Scientist: The target is the SirA protein from Pasteurellaceae: MQYRLDLTGYICPLPLLMARQVLDKLEKGAILTLFLNHTSAVTDFVSLCEQQGYQLISTENSADKFILTIKK

The starting nanobody, numbered sequentially like the target, is: QVQLQESGGGLVQAGGSLRLSCAASGTLNSLSIMGWYRQAPGKEREFVAAIDWDGRTVYADSVKGRFTISRDNAKNTVYLQMNSLKPEDTAVYYCAVFEPSIEIFKVPPYWGQGTQVTVSS

Modelled complex:
């Protein structure tokens, strides 16, 4: 039930669309870890989670990427 | 492997319109995202537009209101209607397909060979 998706090769706004599509197809309770470059805005993913009823478990910021963990 | 065939590029006057098409070989799954990127001479490849299986779209700010992306899932084909074209839209336009596998950490897109769009003033 844990999944990983590396989107660091994509720039805003494509990662949000990709994440939305994957989350729509995952089972309830699935944990998805996203890897994003700094062109992505964490607030867009917060809004996605609020709109869809997902839980944003954590956000991590490193020198060259964001790491987000979402529970469906 | 997915193979992509682009068509519809050409030379057009500023203010004109073009419609690009890209057909993907084989069957795409319901996680697939199809899209368009472009690259002008001396510049990096940039995102233009994308559409997911359910028809949800995203656009680069530079093309919003002028370009429309659509897809036909039965034909595995993505379209880009380009209206109100400007000289700065001149670029090679690349079709892309992203078919994610949640079981694979990194999923590269499939790319077409590109089609030239030239907008003259």
């Amino acid at each position: 039930m844990q999944y990983r998706l590396d989107l660091t090769g994509y720039i805003c706004p494509l990662p949000l669309l990709m994440a939305r599509q994957v989350l729509d197809k995952l089972e309830k309770g699935a944990i998805l870890t996203l890897f994003l470059n700094h062109t992505s805005a964490v607030t867009d993913f917060v809004s996605l989670c609020e709109q869809q009823g997902y839980q944003l478990i954590s956000t991590e910021n490193s020198a060259d990427k964001f790491i987000l963990t979402i529970k469906k | 492997q997915v193979q992509l065939q682009e068509s519809g590029g050409g030379l057009v006057q500023a203010g004109g319109s073009l419609r690009l098409s890209c057909a993907a070989s084989g069957t795409l799954n319901s996680l697939s995202i199809m899209g368009w990127y472009r690259q002008a001479p001396g510049k990096e490849r940039e995102f233009v537009a994308a559409i997911d299986w359910d028809g949800r779209t995203v656009y680069a700010d530079s093309v919003k209101g002028r370009f429309t992306i659509s897809r036909d899932n039965a034909k595995n084909t993505v379209y880009l209607q380009m209206n109100s074209l400007k000289p700065e839209d001149t670029a090679v336009y690349y079709c892309a397909v992203f078919e994610p596998s949640i079981e694979i950490f990194k999923v590269p897109p499939y790319w077409g060979q590109g089609t030239q769009v030239t907008v003259s003033s």

Colleague: Every structure here, and every gain, loss or tie, is computed rather than measured.

Scientist: In the nanobody's CDR1, S30 makes a backbone hydrogen bond to the target's Q21. What does S30V do?

Colleague: The modelled interface is essentially unchanged, so the parent sequence stays. The pose is too uncertain to read valine's contacts.

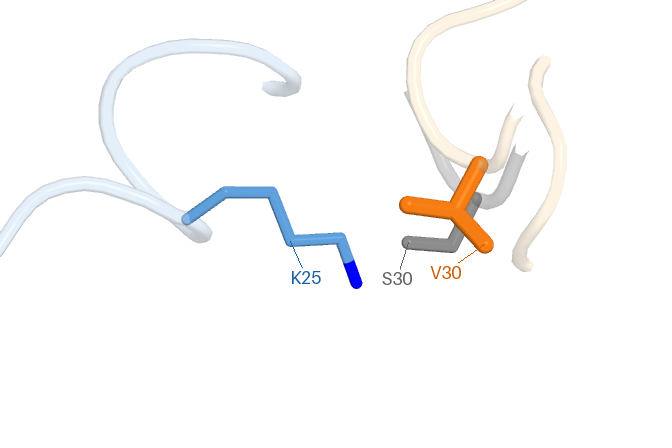
S30V near the target's K25, with the old side chain gray, the new one orange and target residues blue. Here and below, any dashes link polar atoms that lie close in one sampled model; the text follows the consensus of the predictions, so the two can differ.

Scientist: What about I51V with F98E? I51 in CDR2 grazes the target's L17, while F98 in CDR3 packs against its Y10 and M18.

Colleague: The modelled interface deteriorates, with no reliable pose. A charge on that greasy patch may be costly, though either substitution could be responsible.

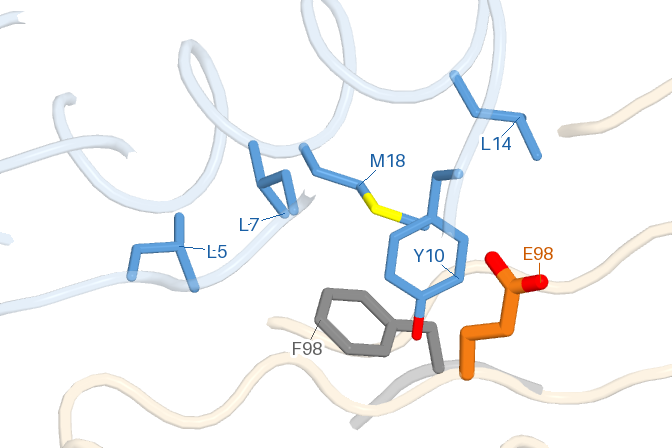
F98E with the target's L5, L7, Y10, L14 and M18.

Scientist: And Y59F with F105L? Y59 in CDR2 has no lasting contact. F105 in CDR3 lies against the target's R4, D6 and F35, hydrogen-bonding to D6 backbone to backbone.

Colleague: This design comes out level with the parent sequence. Its pose is uncertain, and neither substitution is kept.

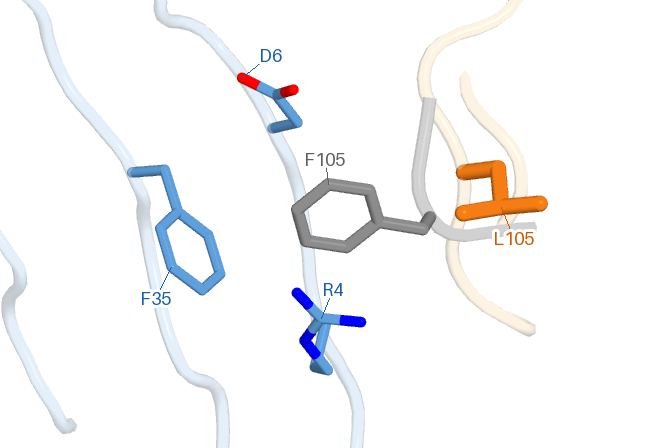
F105L with the target's R4, D6 and F35.

Scientist: Suppose F105P replaces that same ring.

Colleague: The modelled interface holds steady, and the parent sequence stays. Proline, which lacks a backbone NH, makes no persistent contact, so F105's contacts seem dispensable at this stage.

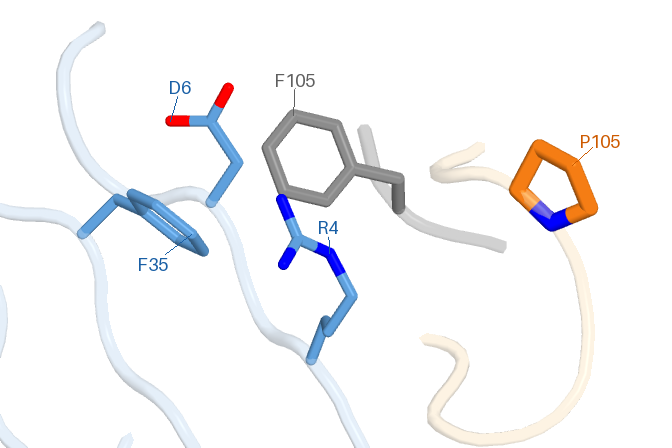
F105P with the target's R4, D6 and F35.

Scientist: L31 in CDR1 rests on the target's helix at Q21, V22 and K25. How does L31W fare?

Colleague: The modelled interface improves, making this the parent sequence. Tryptophan packs against V22 and K25, its broad ring probably covering valine and lysine's hydrocarbon stem well. Elsewhere, F105 gains the target's L5 and I102 loses its L26.

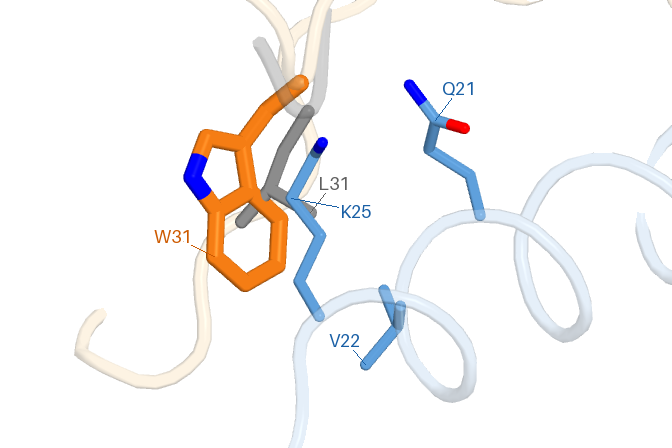
L31W with the target's Q21, V22 and K25.

Scientist: Now S30R with V58I? S30 has its backbone bond to the target's Q21, and V58 in CDR2 touches its P13 and L17.

Colleague: The modelled interface deteriorates sharply, and no trustworthy pose emerges. Arginine might repel the target's K25, or isoleucine might crowd the helix; the pair cannot tell us.

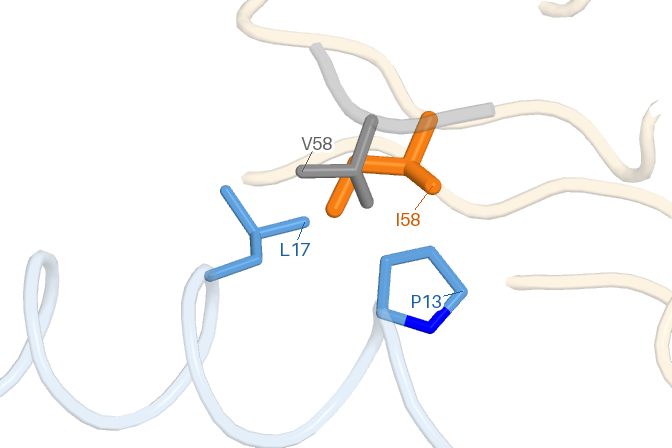
V58I with the target's P13 and L17.

Scientist: I102 in CDR3 sits against the target's Y3. What happens with I102V?

Colleague: The modelled interface improves greatly, and we carry this forward. Valine still touches Y3, and the nanobody's V107 now packs against the target's Y10. A smaller side chain may help this version of the loop settle.

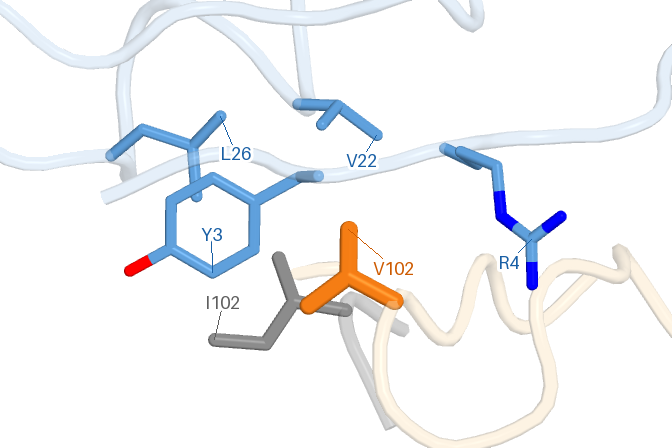
I102V with the target's Y3, R4, V22 and L26.

Scientist: How about S30N with F105E? S30 now only brushes the target's Q21 and K25; F105 packs against its R4 and keeps the backbone bond to D6.

Colleague: There is a large deterioration in the modelled interface. N30 makes a backbone hydrogen bond to Q21, and E105 forms a salt bridge with R4. But W31 loses the target's V22, and V107 its L5 and Y10, perhaps outweighing those gains.

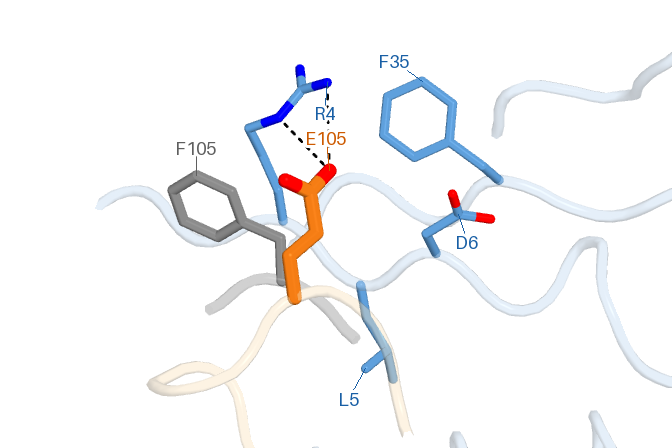
F105E with the target's R4, L5, D6 and F35.

Scientist: And F105E alone, replacing the ring that lies on the target's R4?

Colleague: Again the modelled interface deteriorates steeply, so S30N isn't needed for the drop. Glutamate pairs with R4 but sits near the target's negative D6, and V107 stops packing against Y10. In this background, the salt bridge apparently cannot compensate.

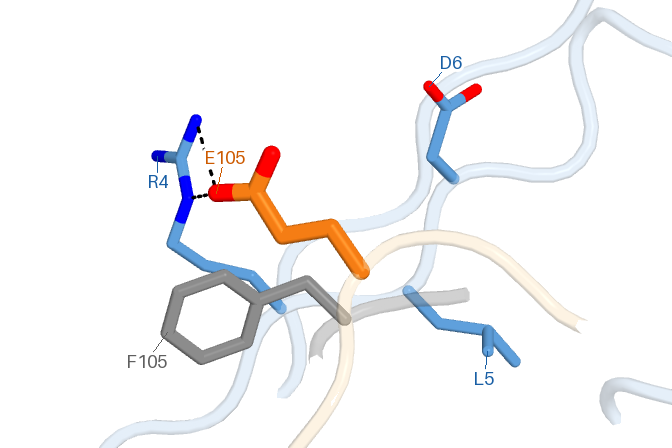
F105E with the target's R4, L5 and D6.

Scientist: K106 in CDR3 forms a salt bridge with the target's D6. What about K106R?

Colleague: The modelled interface deteriorates badly. Arginine keeps the bridge, but V107 loses its packing against the target's L5, Y10 and M18. The bulkier group may displace its neighbor in this loop arrangement.

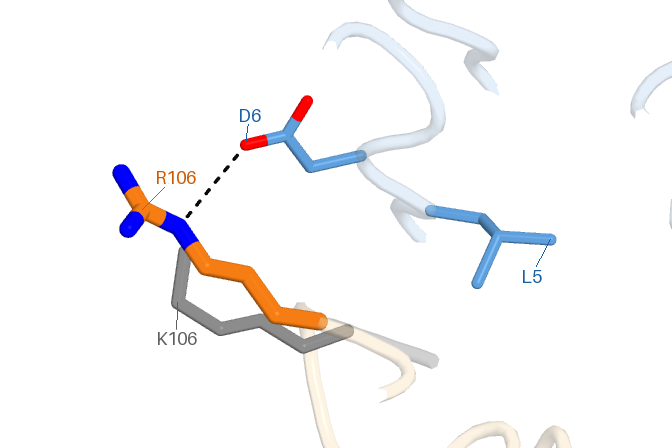
K106R with the target's L5 and D6.

Scientist: D52 in CDR2 lies against the target's L17 and Q21. What does D52N bring?

Colleague: A marked deterioration of the modelled interface. Asparagine keeps both contacts and hydrogen-bonds to Q21, yet V107 loses the target's Y10 and M18. The local contacts don't explain that distant loss.

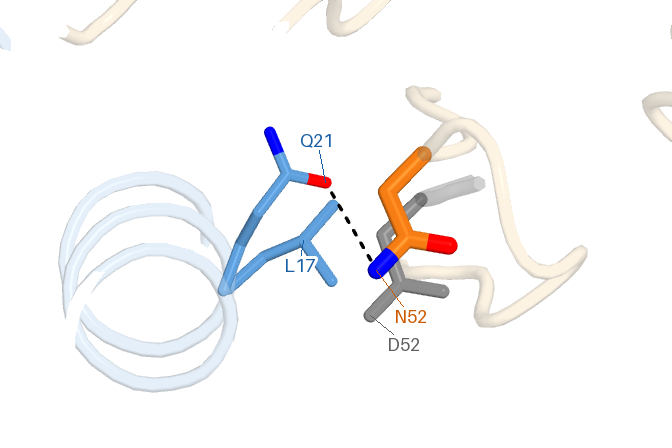
D52N with the target's L17 and Q21.

Scientist: V107 itself packs against the target's L5, Y10 and M18, with a backbone hydrogen bond to Y10. And V107T?

Colleague: The modelled interface deteriorates severely. Threonine holds no stable contact, the framework's F47 loses the target's L14, and K106 loses its salt bridge. Threonine is valine's size, so the likely problem is a hydroxyl in a hydrophobic site.

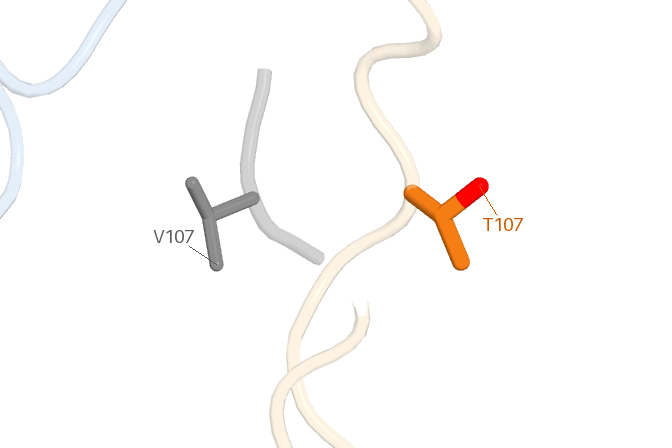
V107T, with the old nanobody laid onto the new pose and no target residue near enough to draw.

Scientist: What if F105E comes with P108R? F105 has its contacts with the target's R4 and D6, and P108 in CDR3 skims its Y10.

Colleague: The modelled interface improves, and both enter the parent sequence. E105 bridges to R4 and keeps the backbone bond to D6, while R108 has no consistent contact. K106's bridge goes, as do V107's L5 contact and backbone bond, but V107 still packs against Y10. Since F105E alone does poorly, P108R makes the difference in this pairing, possibly by freeing the backbone or balancing charge.

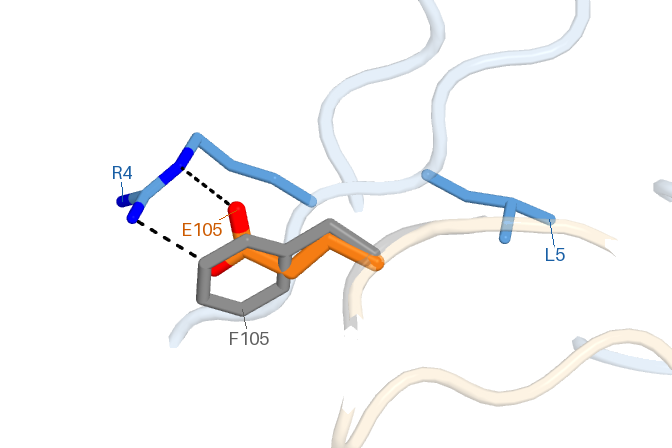
F105E with the target's R4 and L5.

Scientist: P109 in CDR3 hardly reaches the target's Y10. How does P109D do?

Colleague: The modelled interface stays about the same, so it isn't kept. Aspartate hydrogen-bonds to Y10 and P100 gains the target's M18, but F47 loses its L14, perhaps an even trade.

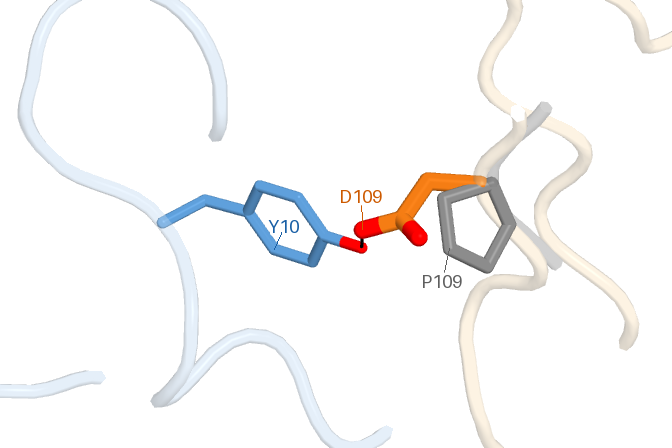
P109D with the target's Y10.

Scientist: And P100D with E105Q? P100 in CDR3 rests on the target's V22, and E105 bridges to its R4.

Colleague: The modelled interface deteriorates substantially, despite new hydrogen bonds from D100 and CDR1 to the target's helix. Q105 keeps the backbone bond but loses the salt bridge, and D100 puts a charge against V22. Either could be the cost.

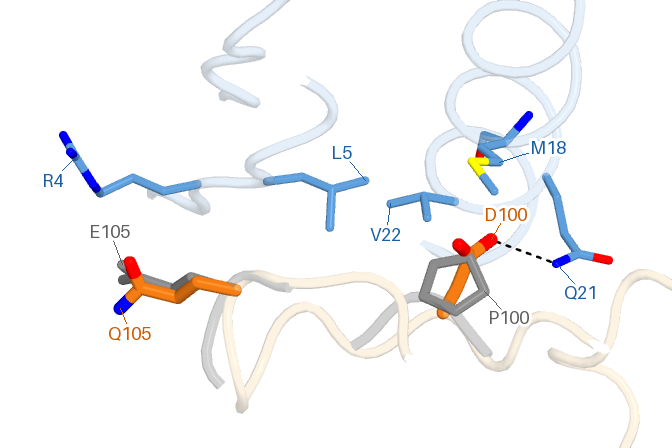
E105Q and P100D with the target's R4, L5, M18, Q21 and V22.

Scientist: S30 again has its backbone bond to the target's Q21. What about S30N alone?

Colleague: It leaves the modelled interface much as it is, and serine stays. Asparagine leans on the target's K25 instead, apparently an equivalent contact.

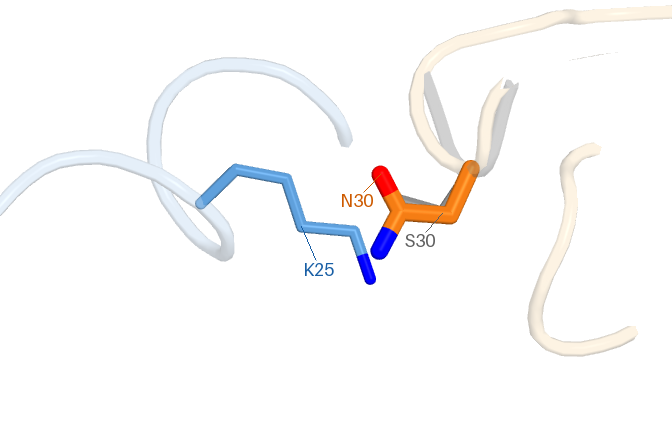
S30N with the target's K25.

Scientist: K106 now only grazes the target's L5 and D6. What does K106R do here?

Colleague: The modelled interface shows no real change, and lysine stays. Arginine is just as loosely engaged, which may be why it is tolerated this time.

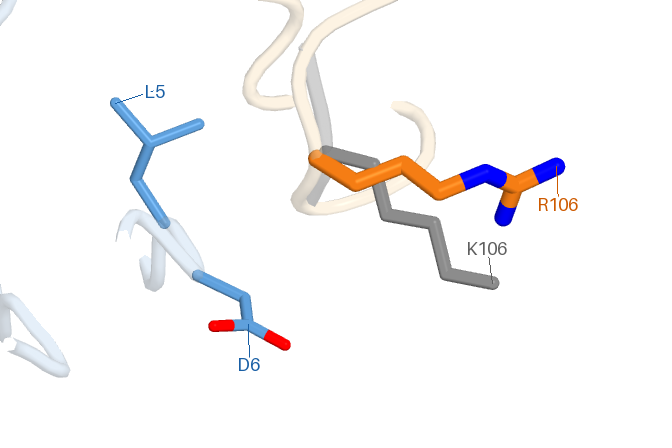
K106R with the target's L5 and D6.

Scientist: V102 touches the target's Y3. What about going back with V102I?

Colleague: The modelled interface neither improves nor deteriorates appreciably, so valine remains. Isoleucine also packs against Y3. Valine's earlier advantage seems to depend on the rest of CDR3.

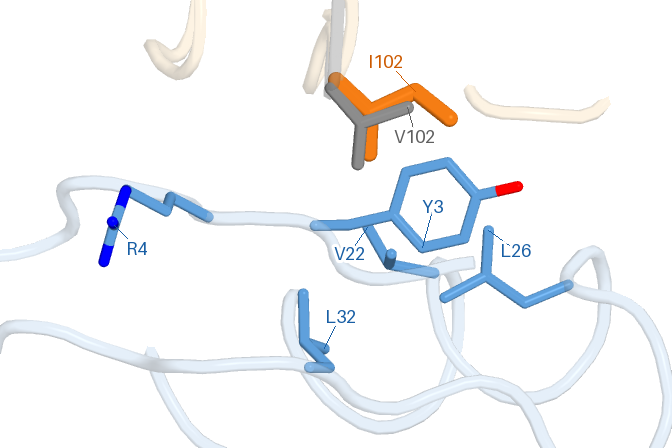
V102I with the target's Y3, R4, V22, L26 and L32.

Scientist: And I51L with R56N, in CDR2? I51 brushes the target's L17. R56 packs against its like-charged R20 and bridges to its D24.

Colleague: The modelled interface deteriorates. L51 still only brushes L17. N56 keeps the R20 contact but loses the bridge, and the nanobody's D54 loses its own with the target's K25. Those charge pairs probably matter, though I51L may contribute.

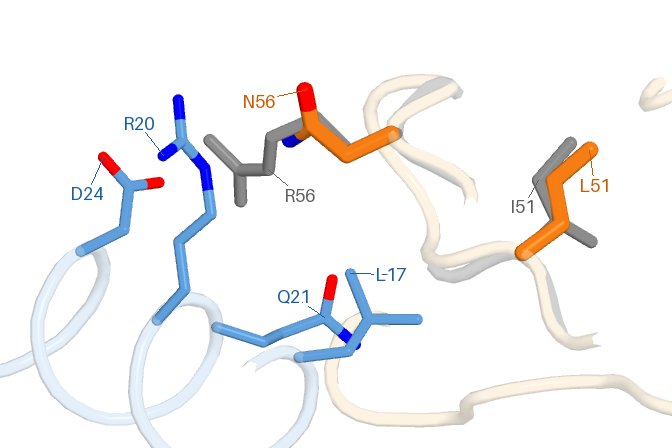
R56N and I51L with the target's L17, R20, Q21 and D24.

Scientist: Which design is best overall?

Colleague: The one carrying L31W, I102V, F105E and P108R, whose modelled interface is confident and greatly improved over the start: QVQLQESGGGLVQAGGSLRLSCAASGTLNSWSIMGWYRQAPGKEREFVAAIDWDGRTVYADSVKGRFTISRDNAKNTVYLQMNSLKPEDTAVYYCAVFEPSVEIEKVRPYWGQGTQVTVSS

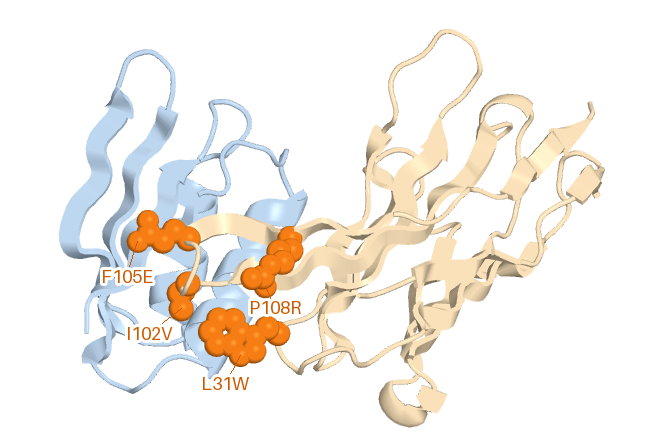
The final complex, target pale blue and nanobody pale orange, with side chains that differ from the start as orange spheres.

Scientist: So what does this target want from a binder?

Colleague: The predictions favor hydrophobic cover for its helix and nearby loop: V107 and F98 on the target's Y10 and M18, with I33, F47 and V58 along its P13, L14 and L17. They favor a large aromatic at nanobody position 31 against the target's V22, K25 and L26, and valine or isoleucine at 102 against its Y3.

Around that core, they favor keeping D52 and complementary charges: D54 and R56 facing the target's K25 and D24, and E105 facing its R4, provided R108 accompanies it. They disfavor a polar side chain at 107, and possibly charges at 98 and 100. Above all, they disfavor gaining a hydrogen bond or salt bridge at the expense of V107's packing against the target's Y10.